# Antibody Fv variants against a DUF721 domain-containing protein

Target, a DUF721 domain-containing protein from Comamonadaceae: MEAPYLAHFAERIGISNSLRIAIDDVLPIGIRAYVKAGPWDEGNWCLLAENNSVAAKLRQLQPTLEAHLRTKGWDIKSTRIKVVKTDNA

Starting Fv, numbered sequentially along each chain: VH: EVQLVESGGGVVQPGGSLRLSCVASGFSFSRFGMNWVRQAPGKGLEWVAFVFSYSGDTYYAESVRGRFTISRDDSKNTVFLQMDSLRPEDTAIYYCAKQHRYFIGYRGVHILDHWGQGTLVTVSS VL: QSALTQPASVSGSPGQSITISCTGTSSDIGSSDDISWYRQHPGEAPKAIIFDASKRPSGISNRFSGSKFGNTASLTISGLQAEDEADYYCAAFLFAGRWLFGGGTKVTVL

The two are predicted to dock like this:
Amino acid sequence: MEAPYLAHFAERIGISNSLRIAIDDVLPIGIRAYVKAGPWDEGNWCLLAENNSVAAKLRQLQPTLEAHLRTKGWDIKSTRIKVVKTDNA
Amino acid sequence: EVQLVESGGGVVQPGGSLRLSCVASGFSFSRFGMNWVRQAPGKGLEWVAFVFSYSGDTYYAESVRGRFTISRDDSKNTVFLQMDSLRPEDTAIYYCAKQHRYFIGYRGVHILDHWGQGTLVTVSS
Amino acid sequence: QSALTQPASVSGSPGQSITISCTGTSSDIGSSDDISWYRQHPGEAPKAIIFDASKRPSGISNRFSGSKFGNTASLTISGLQAEDEADYYCAAFLFAGRWLFGGGTKVTVL
Repeated sequence: MEAPYLAHFAERIGISNSLRIAIDDVLPIGIRAYVKAGPWDEGNWCLLAENNSVAAKLRQLQPTLEAHLRTKGWDIKSTRIKVVKTDNA
Repeated sequence: EVQLVESGGGVVQPGGSLRLSCVASGFSFSRFGMNWVRQAPGKGLEWVAFVFSYSGDTYYAESVRGRFTISRDDSKNTVFLQMDSLRPEDTAIYYCAKQHRYFIGYRGVHILDHWGQGTLVTVSS
Repeated sequence: QSALTQPASVSGSPGQSITISCTGTSSDIGSSDDISWYRQHPGEAPKAIIFDASKRPSGISNRFSGSKFGNTASLTISGLQAEDEADYYCAAFLFAGRWLFGGGTKVTVL
């Protein structure tokens, strides 16, 4: 893999991780462990919820999370919530 | 090479309007927020307005809120400042400035890393 | 707050070191290292010389250094040269994409 490709990919991962840290104190303590950073692309950020109950709570919080991030100087166009299911075959 | 070229300055009476333009080149314009910063004759720098690249959200100094509108057209690599209800105290050189964010660990830090040469706005009767 | 506080002027002789202060409050300089410094030669646009309180952009001489303590940021110019004669502005990045500039300091090289 070429260094420019790795740097670009690492930057997007770094941005997503920074966004997750930036919202930590706005998240209710009971759901923090169940919310993970997902992909970021050109201002669109995905939050990963471990179940539907966490996702529903996150959807209620989206305007607050986006406003918080913008106040902290993050350029957020939108957020979306994706449920990440555990695979138990 | 990054270049920012402002235009649209001139002489206008109080209550008048002007529209400033800043044409950018040498970088991916659509990835960066843009600022207007002004400097009255013999005075210091004063931040005026900012527009995010992705969200398009805008922010203004209290001294210009309600009178000035910042906007951008990413297809033309241009940021604009529409100035309405101009006052003598708006007389200044107006610079556009590129906002860059660095990551230091998980912290974002900000710099106005490139500036244009400015365009003069004179508001007098 | 409409501006950060800087001395109006500072002077020094060639080869000396000078320091420019930039004082704000606990809600701007005191709460963040997101502070930058800009040099403006007469008739020219400002140029960034320090960011993150102490870091230099590429191409900026190591004669320029920055620091922060409490509510005060400082710019030090060592080995003062005639080309350093200019106006210097500190700035703090605040919330919501807002910038707060200092009033500026005129540096005179004697």

All structures and binding outcomes here are computed rather than measured, with designs ranked by a model's interface score.

## 1. Heavy-chain S53L

S53, in CDR-H2, makes backbone and side-chain hydrogen bonds to target D75. What happens when leucine replaces it?

Result: Predicted binding is essentially unchanged, and the starting design remains the parent. L53 keeps only the backbone bond, suggesting that the serine hydroxyl is dispensable.

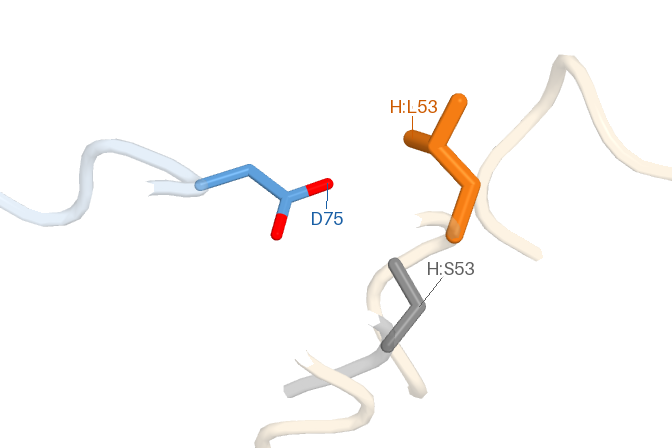
Heavy-chain S53L beside target D75, with the old side chain gray, the new one orange and target residues blue. The close-ups each come from a single predicted structure, whose polar contacts are dashed; only those that persist from model to model count as bonds in the text.

## 2. Heavy-chain F103V

F103, in CDR-H3, rests against target I15 and W74. How does the smaller valine compare?

Result: The variant is a far better predicted binder and becomes the parent. V103 touches target G14 and I15, while heavy-chain R101 gains contact with target I15 and a salt bridge to target E11. A compact hydrophobic group may let the loop settle closer to this helical surface.

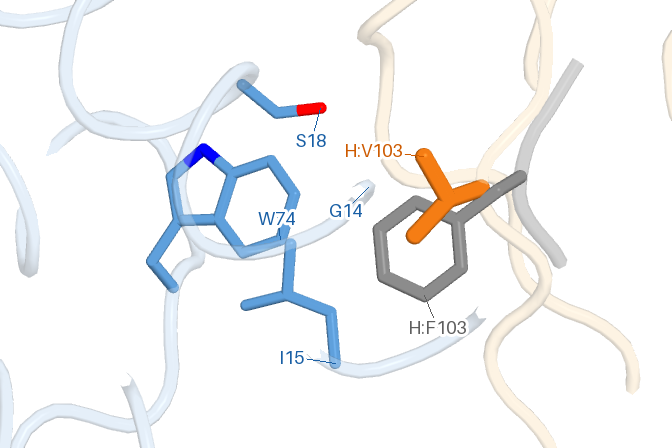
Heavy-chain F103V with target G14, I15, S18 and W74.

## 3. Heavy-chain F52L

The ring of F52, in CDR-H2, lies against target W74 and D75. Can leucine do the same job?

Result: This variant is far inferior by the score, so F52 stays. The model cannot place the complex reliably. Leucine is also hydrophobic, so the ring's size and flat shape probably matter.

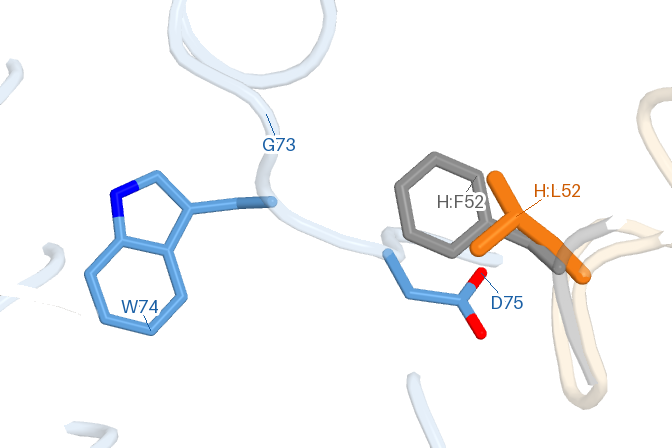
Heavy-chain F52L with target G73, W74 and D75.

## 4. Heavy-chain Y54R

Y54, in CDR-H2, contacts target W40, E42, G43 and D75, and its backbone hydrogen-bonds to that aspartate. How does arginine fare near these acidic residues?

Result: It is predicted to bind much more weakly, and the parent is kept. No dependable binding geometry emerges. A flexible, positive side chain apparently cannot replace the ring's broad packing surface.

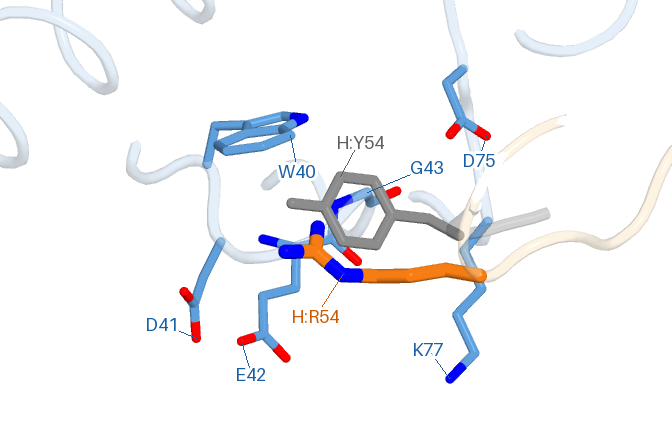
Heavy-chain Y54R laid onto the parent's pose, with target W40, D41, E42, G43, D75 and K77.

## 5. Heavy-chain Y54L + S55G + Y59I + Y106V

In CDR-H2, Y54 covers the target patch around W40, S55 hydrogen-bonds to target D75, and Y59 grazes target R70. In CDR-H3, Y106 contacts target N17, S18 and I21, with a backbone hydrogen bond to S18. What follows when all four shrink?

Result: The combination is a far poorer predicted binder and is dropped. Its placement on the target is uncertain. Lost aromatic packing is a plausible cause, but no single mutation can be blamed.

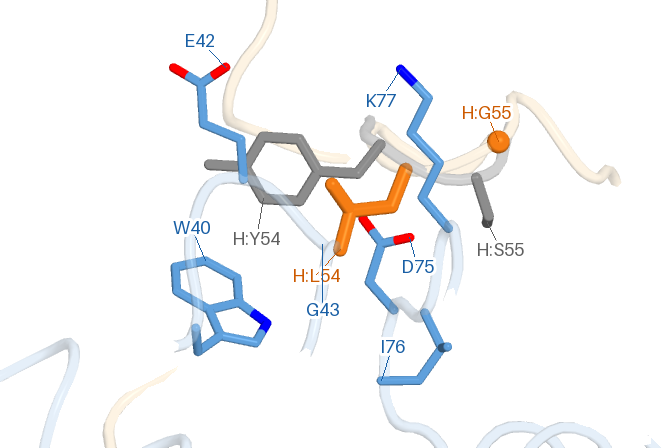
Heavy-chain Y54L + S55G laid onto the parent's pose, with target W40, E42, G43, D75, I76 and K77.

## 6. Heavy-chain Y106S

Y106 lies along the target helix at N17, S18 and I21. What does serine, with a hydroxyl but no ring, do here?

Result: Predicted binding is much weaker, so tyrosine stays. S106 touches only target I21. Heavy-chain R101 and V103 both lose target I15, and R101 loses its salt bridge to target E11. The ring may brace the whole loop against the target.

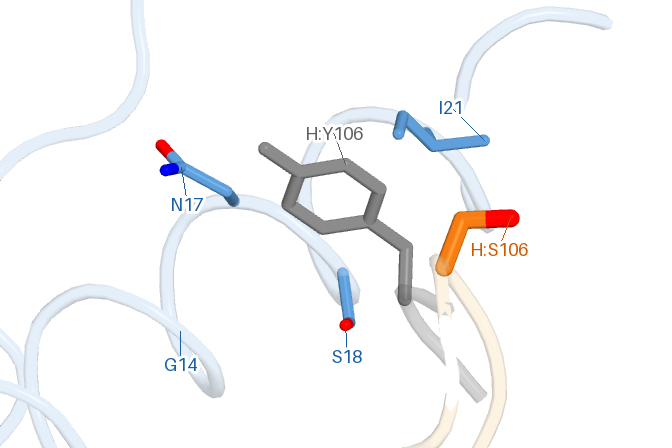
Heavy-chain Y106S with target G14, N17, S18 and I21.

## 7. Heavy-chain G108P

G108, in CDR-H3, only brushes target W74. What is the effect of proline?

Result: The variant is superior by the score and takes over as parent. P108 packs against target G73 and W74. Heavy-chain V103 reaches target W74, and heavy-chain H110 hydrogen-bonds to the backbone of target G73. In exchange, heavy-chain R31 and R101 lose target H8 and W74, respectively. Proline probably helps by stiffening the loop and adding nonpolar surface.

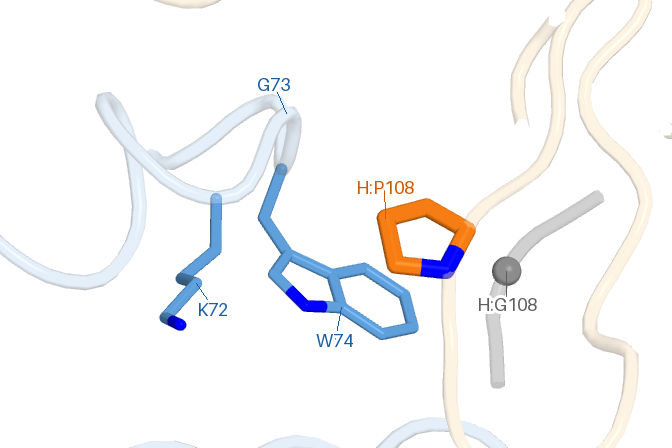
Heavy-chain G108P with target K72, G73 and W74.

## 8. Heavy-chain G33K + D57T + H110Q + light-chain F95D

Heavy-chain G33, in CDR-H1, has no steady target contact, D57 forms a salt bridge with target R70, and H110 hydrogen-bonds to target G73. Light-chain F95, in CDR-L3, touches target T71. How do these mutations perform together?

Result: They give a much poorer predicted binder, and none is kept. Heavy-chain K33 pairs with target D75, light-chain D95 pairs with target K72, and heavy-chain Q110 preserves the bond to target G73. However, heavy-chain T57 loses the salt bridge, S53 its backbone bond to target D75, and Y54 its contact with target W40. Disruption of CDR-H2 may outweigh the new charge pairs, though the cause is not isolated.

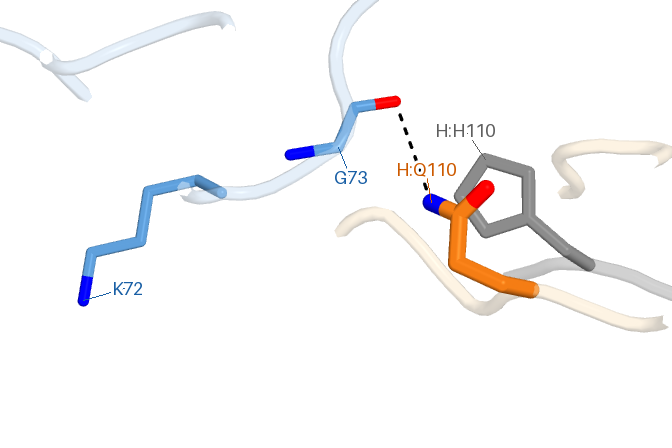
Heavy-chain H110Q with target K72 and G73.

## 9. Heavy-chain Y106H

In the present parent, Y106 packs against target S18 and I21. How does histidine compare?

Result: The two are about level by the score, and tyrosine is retained. H106 keeps this packing and hydrogen-bonds to target S18. Given the serine outcome, a ring seems to matter more than tyrosine's hydroxyl.

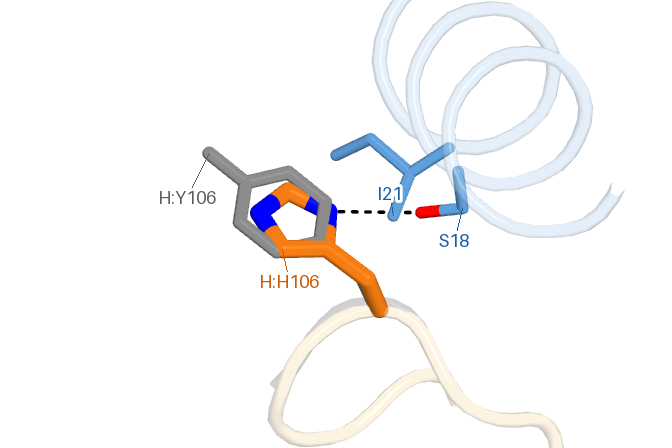
Heavy-chain Y106H with target S18 and I21.

## 10. Heavy-chain S53G

S53 still bonds to target D75 through backbone and hydroxyl. What if its side chain is removed?

Result: Predicted binding hardly moves, and the parent stands. Like leucine, glycine preserves the backbone hydrogen bond, which appears to be this position's main contribution.

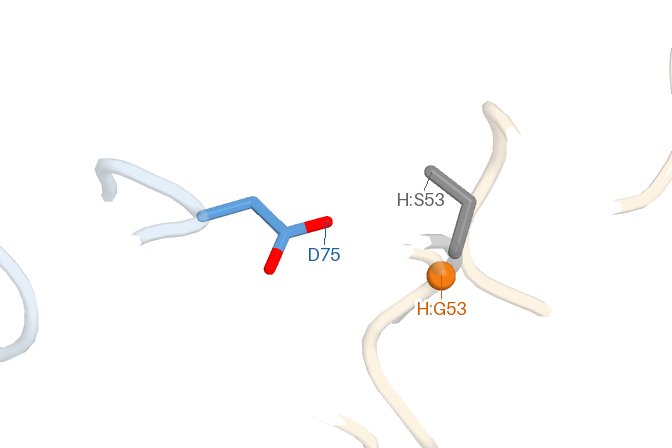
Heavy-chain S53G with target D75.

## 11. Light-chain A96G

A96, in CDR-L3, makes only glancing contact with target R70. Does its methyl group matter?

Result: The variant is predicted to bind about as tightly and is not adopted. G96 makes a backbone-to-backbone hydrogen bond with target T71, and heavy-chain F52 gains contact with target W74. The methyl seems to contribute little.

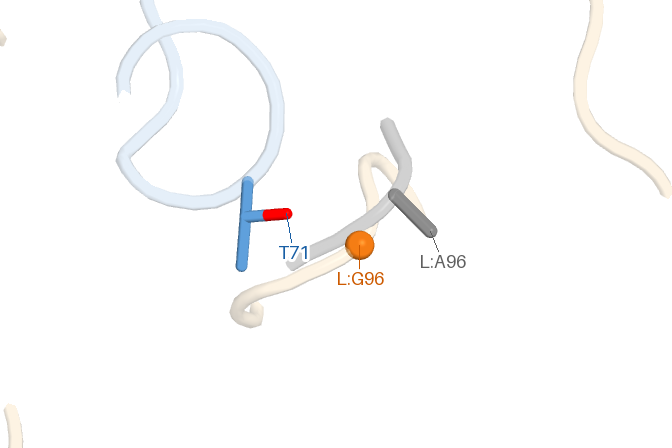
Light-chain A96G with target T71.

## 12. Heavy-chain S53G + G105N + light-chain F95E + G97V

Heavy-chain S53 bonds to target D75, and light-chain F95 touches target T71. Neither heavy-chain G105 nor light-chain G97 has a steady target contact. What does this combination do?

Result: It is predicted to bind more tightly, and all four mutations pass into the new parent. Light-chain E95 forms a salt bridge with target K72, V97 packs against target T71, and A96 makes a backbone bond to that threonine. Heavy-chain G53 keeps its backbone bond, N105 stays clear of the target, and F52 gains target G73 and W74. Heavy-chain R101 loses its salt bridge to target E11, and P108 loses target G73.

Since S53G alone was neutral, a closer CDR-L3 fit is a plausible explanation. No individual mutation can take the credit, and variant 8 also paired an acid with target K72.

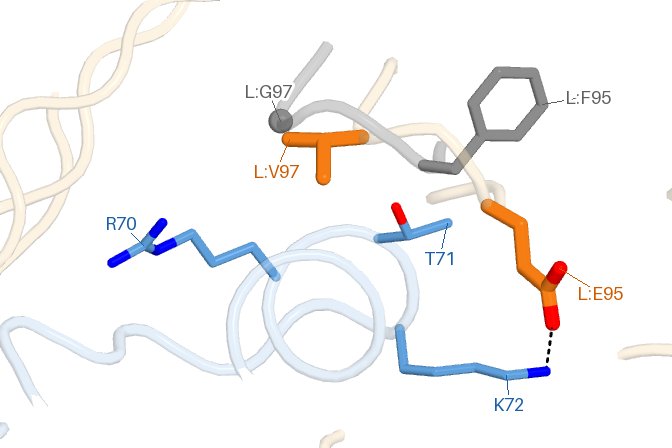
Light-chain F95E + G97V with target R70, T71 and K72.

## 13. Heavy-chain G33S

G33 makes no lasting contact with the target. What does a small polar side chain change?

Result: The score shows no real difference, so glycine stays. S33 just reaches target D75. Heavy-chain F52 and Y106 gain target R70 and N17, respectively, while heavy-chain S55 loses its side-chain bond to target D75. These shifts may offset one another.

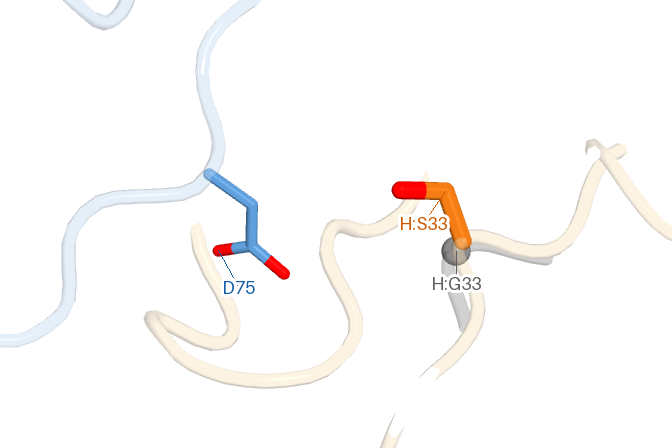
Heavy-chain G33S with target D75.

## 14. Light-chain S31G

S31, in CDR-L1, has no steady target contact. Does trimming it to glycine have an effect?

Result: It is an equivalent predicted binder, and the parent is unchanged. G31 also stays off the target, which likely explains the tie.

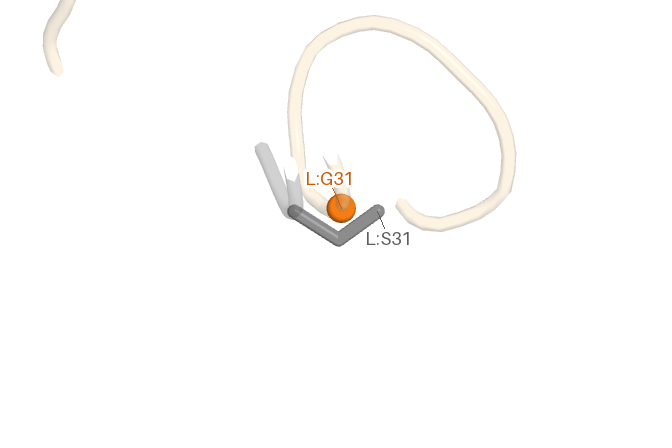
Light-chain S31G, with no target residue close enough to draw.

## 15. Heavy-chain Y102R

Y102 lies in CDR-H3 but does not engage the target consistently. What does a positive charge do here?

Result: Predicted binding is about the same, and the mutation is left out. R102 finds no steady partner on the target either, so its charge probably goes unused.

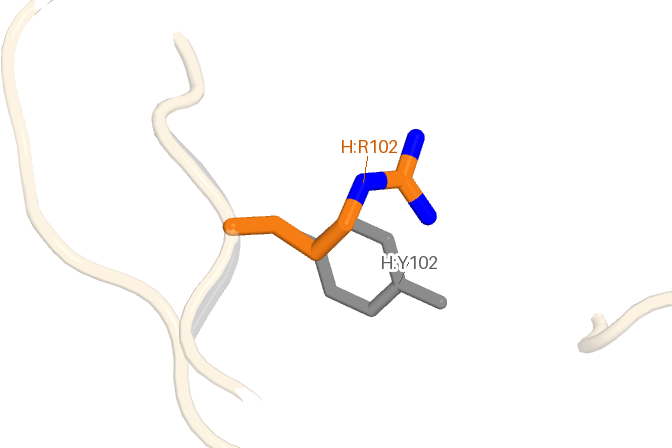
Heavy-chain Y102R, with no target residue close enough to draw.

## The final design

Variant 12 is the best overall, carrying heavy-chain S53G + F103V + G105N + G108P and light-chain F95E + G97V. It is a far better predicted binder than the starting Fv, with a confidently modelled interface.

Final sequence: VH: EVQLVESGGGVVQPGGSLRLSCVASGFSFSRFGMNWVRQAPGKGLEWVAFVFGYSGDTYYAESVRGRFTISRDDSKNTVFLQMDSLRPEDTAIYYCAKQHRYVINYRPVHILDHWGQGTLVTVSS VL: QSALTQPASVSGSPGQSITISCTGTSSDIGSSDDISWYRQHPGEAPKAIIFDASKRPSGISNRFSGSKFGNTASLTISGLQAEDEADYYCAAFLEAVRWLFGGGTKVTVL

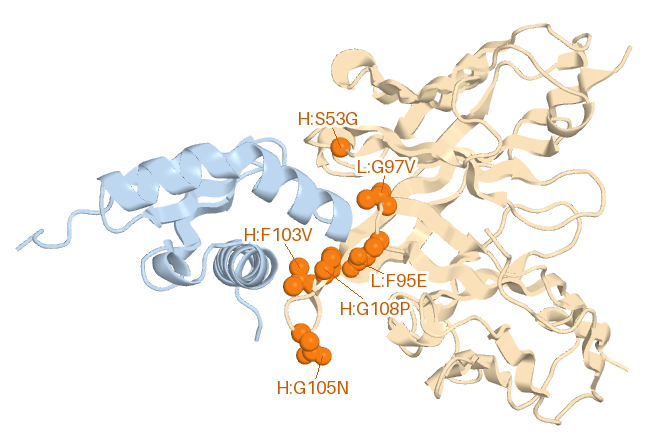
The final complex, with the target pale blue, the binder pale orange and side chains that differ from the start as orange spheres.

## What this target wants

The predictions favor a grip centered on target R70 through D75. In the heavy chain, that means aromatic F52 against target W74 and aromatic Y54 beside target W40. Backbone hydrogen bonds from heavy-chain positions 53 to 55 hold target D75, with serine, leucine or glycine all tolerated at 53. Heavy-chain D57 pairs with target R70 and H110 bonds to target G73, though neither was tested alone.

In CDR-H3, the model prefers compact valine at 103 and proline at 108 near target W74, plus a tyrosine or histidine ring at 106 against target S18 and I21. In the light chain, acidic E95 facing target K72 and nonpolar V97 on target T71 are supported only as part of a combination.

The predictions argue against removing the rings at heavy-chain 52, 54 or 106, restoring phenylalanine at 103, or adding salt bridges at the expense of the CDR-H2 contacts.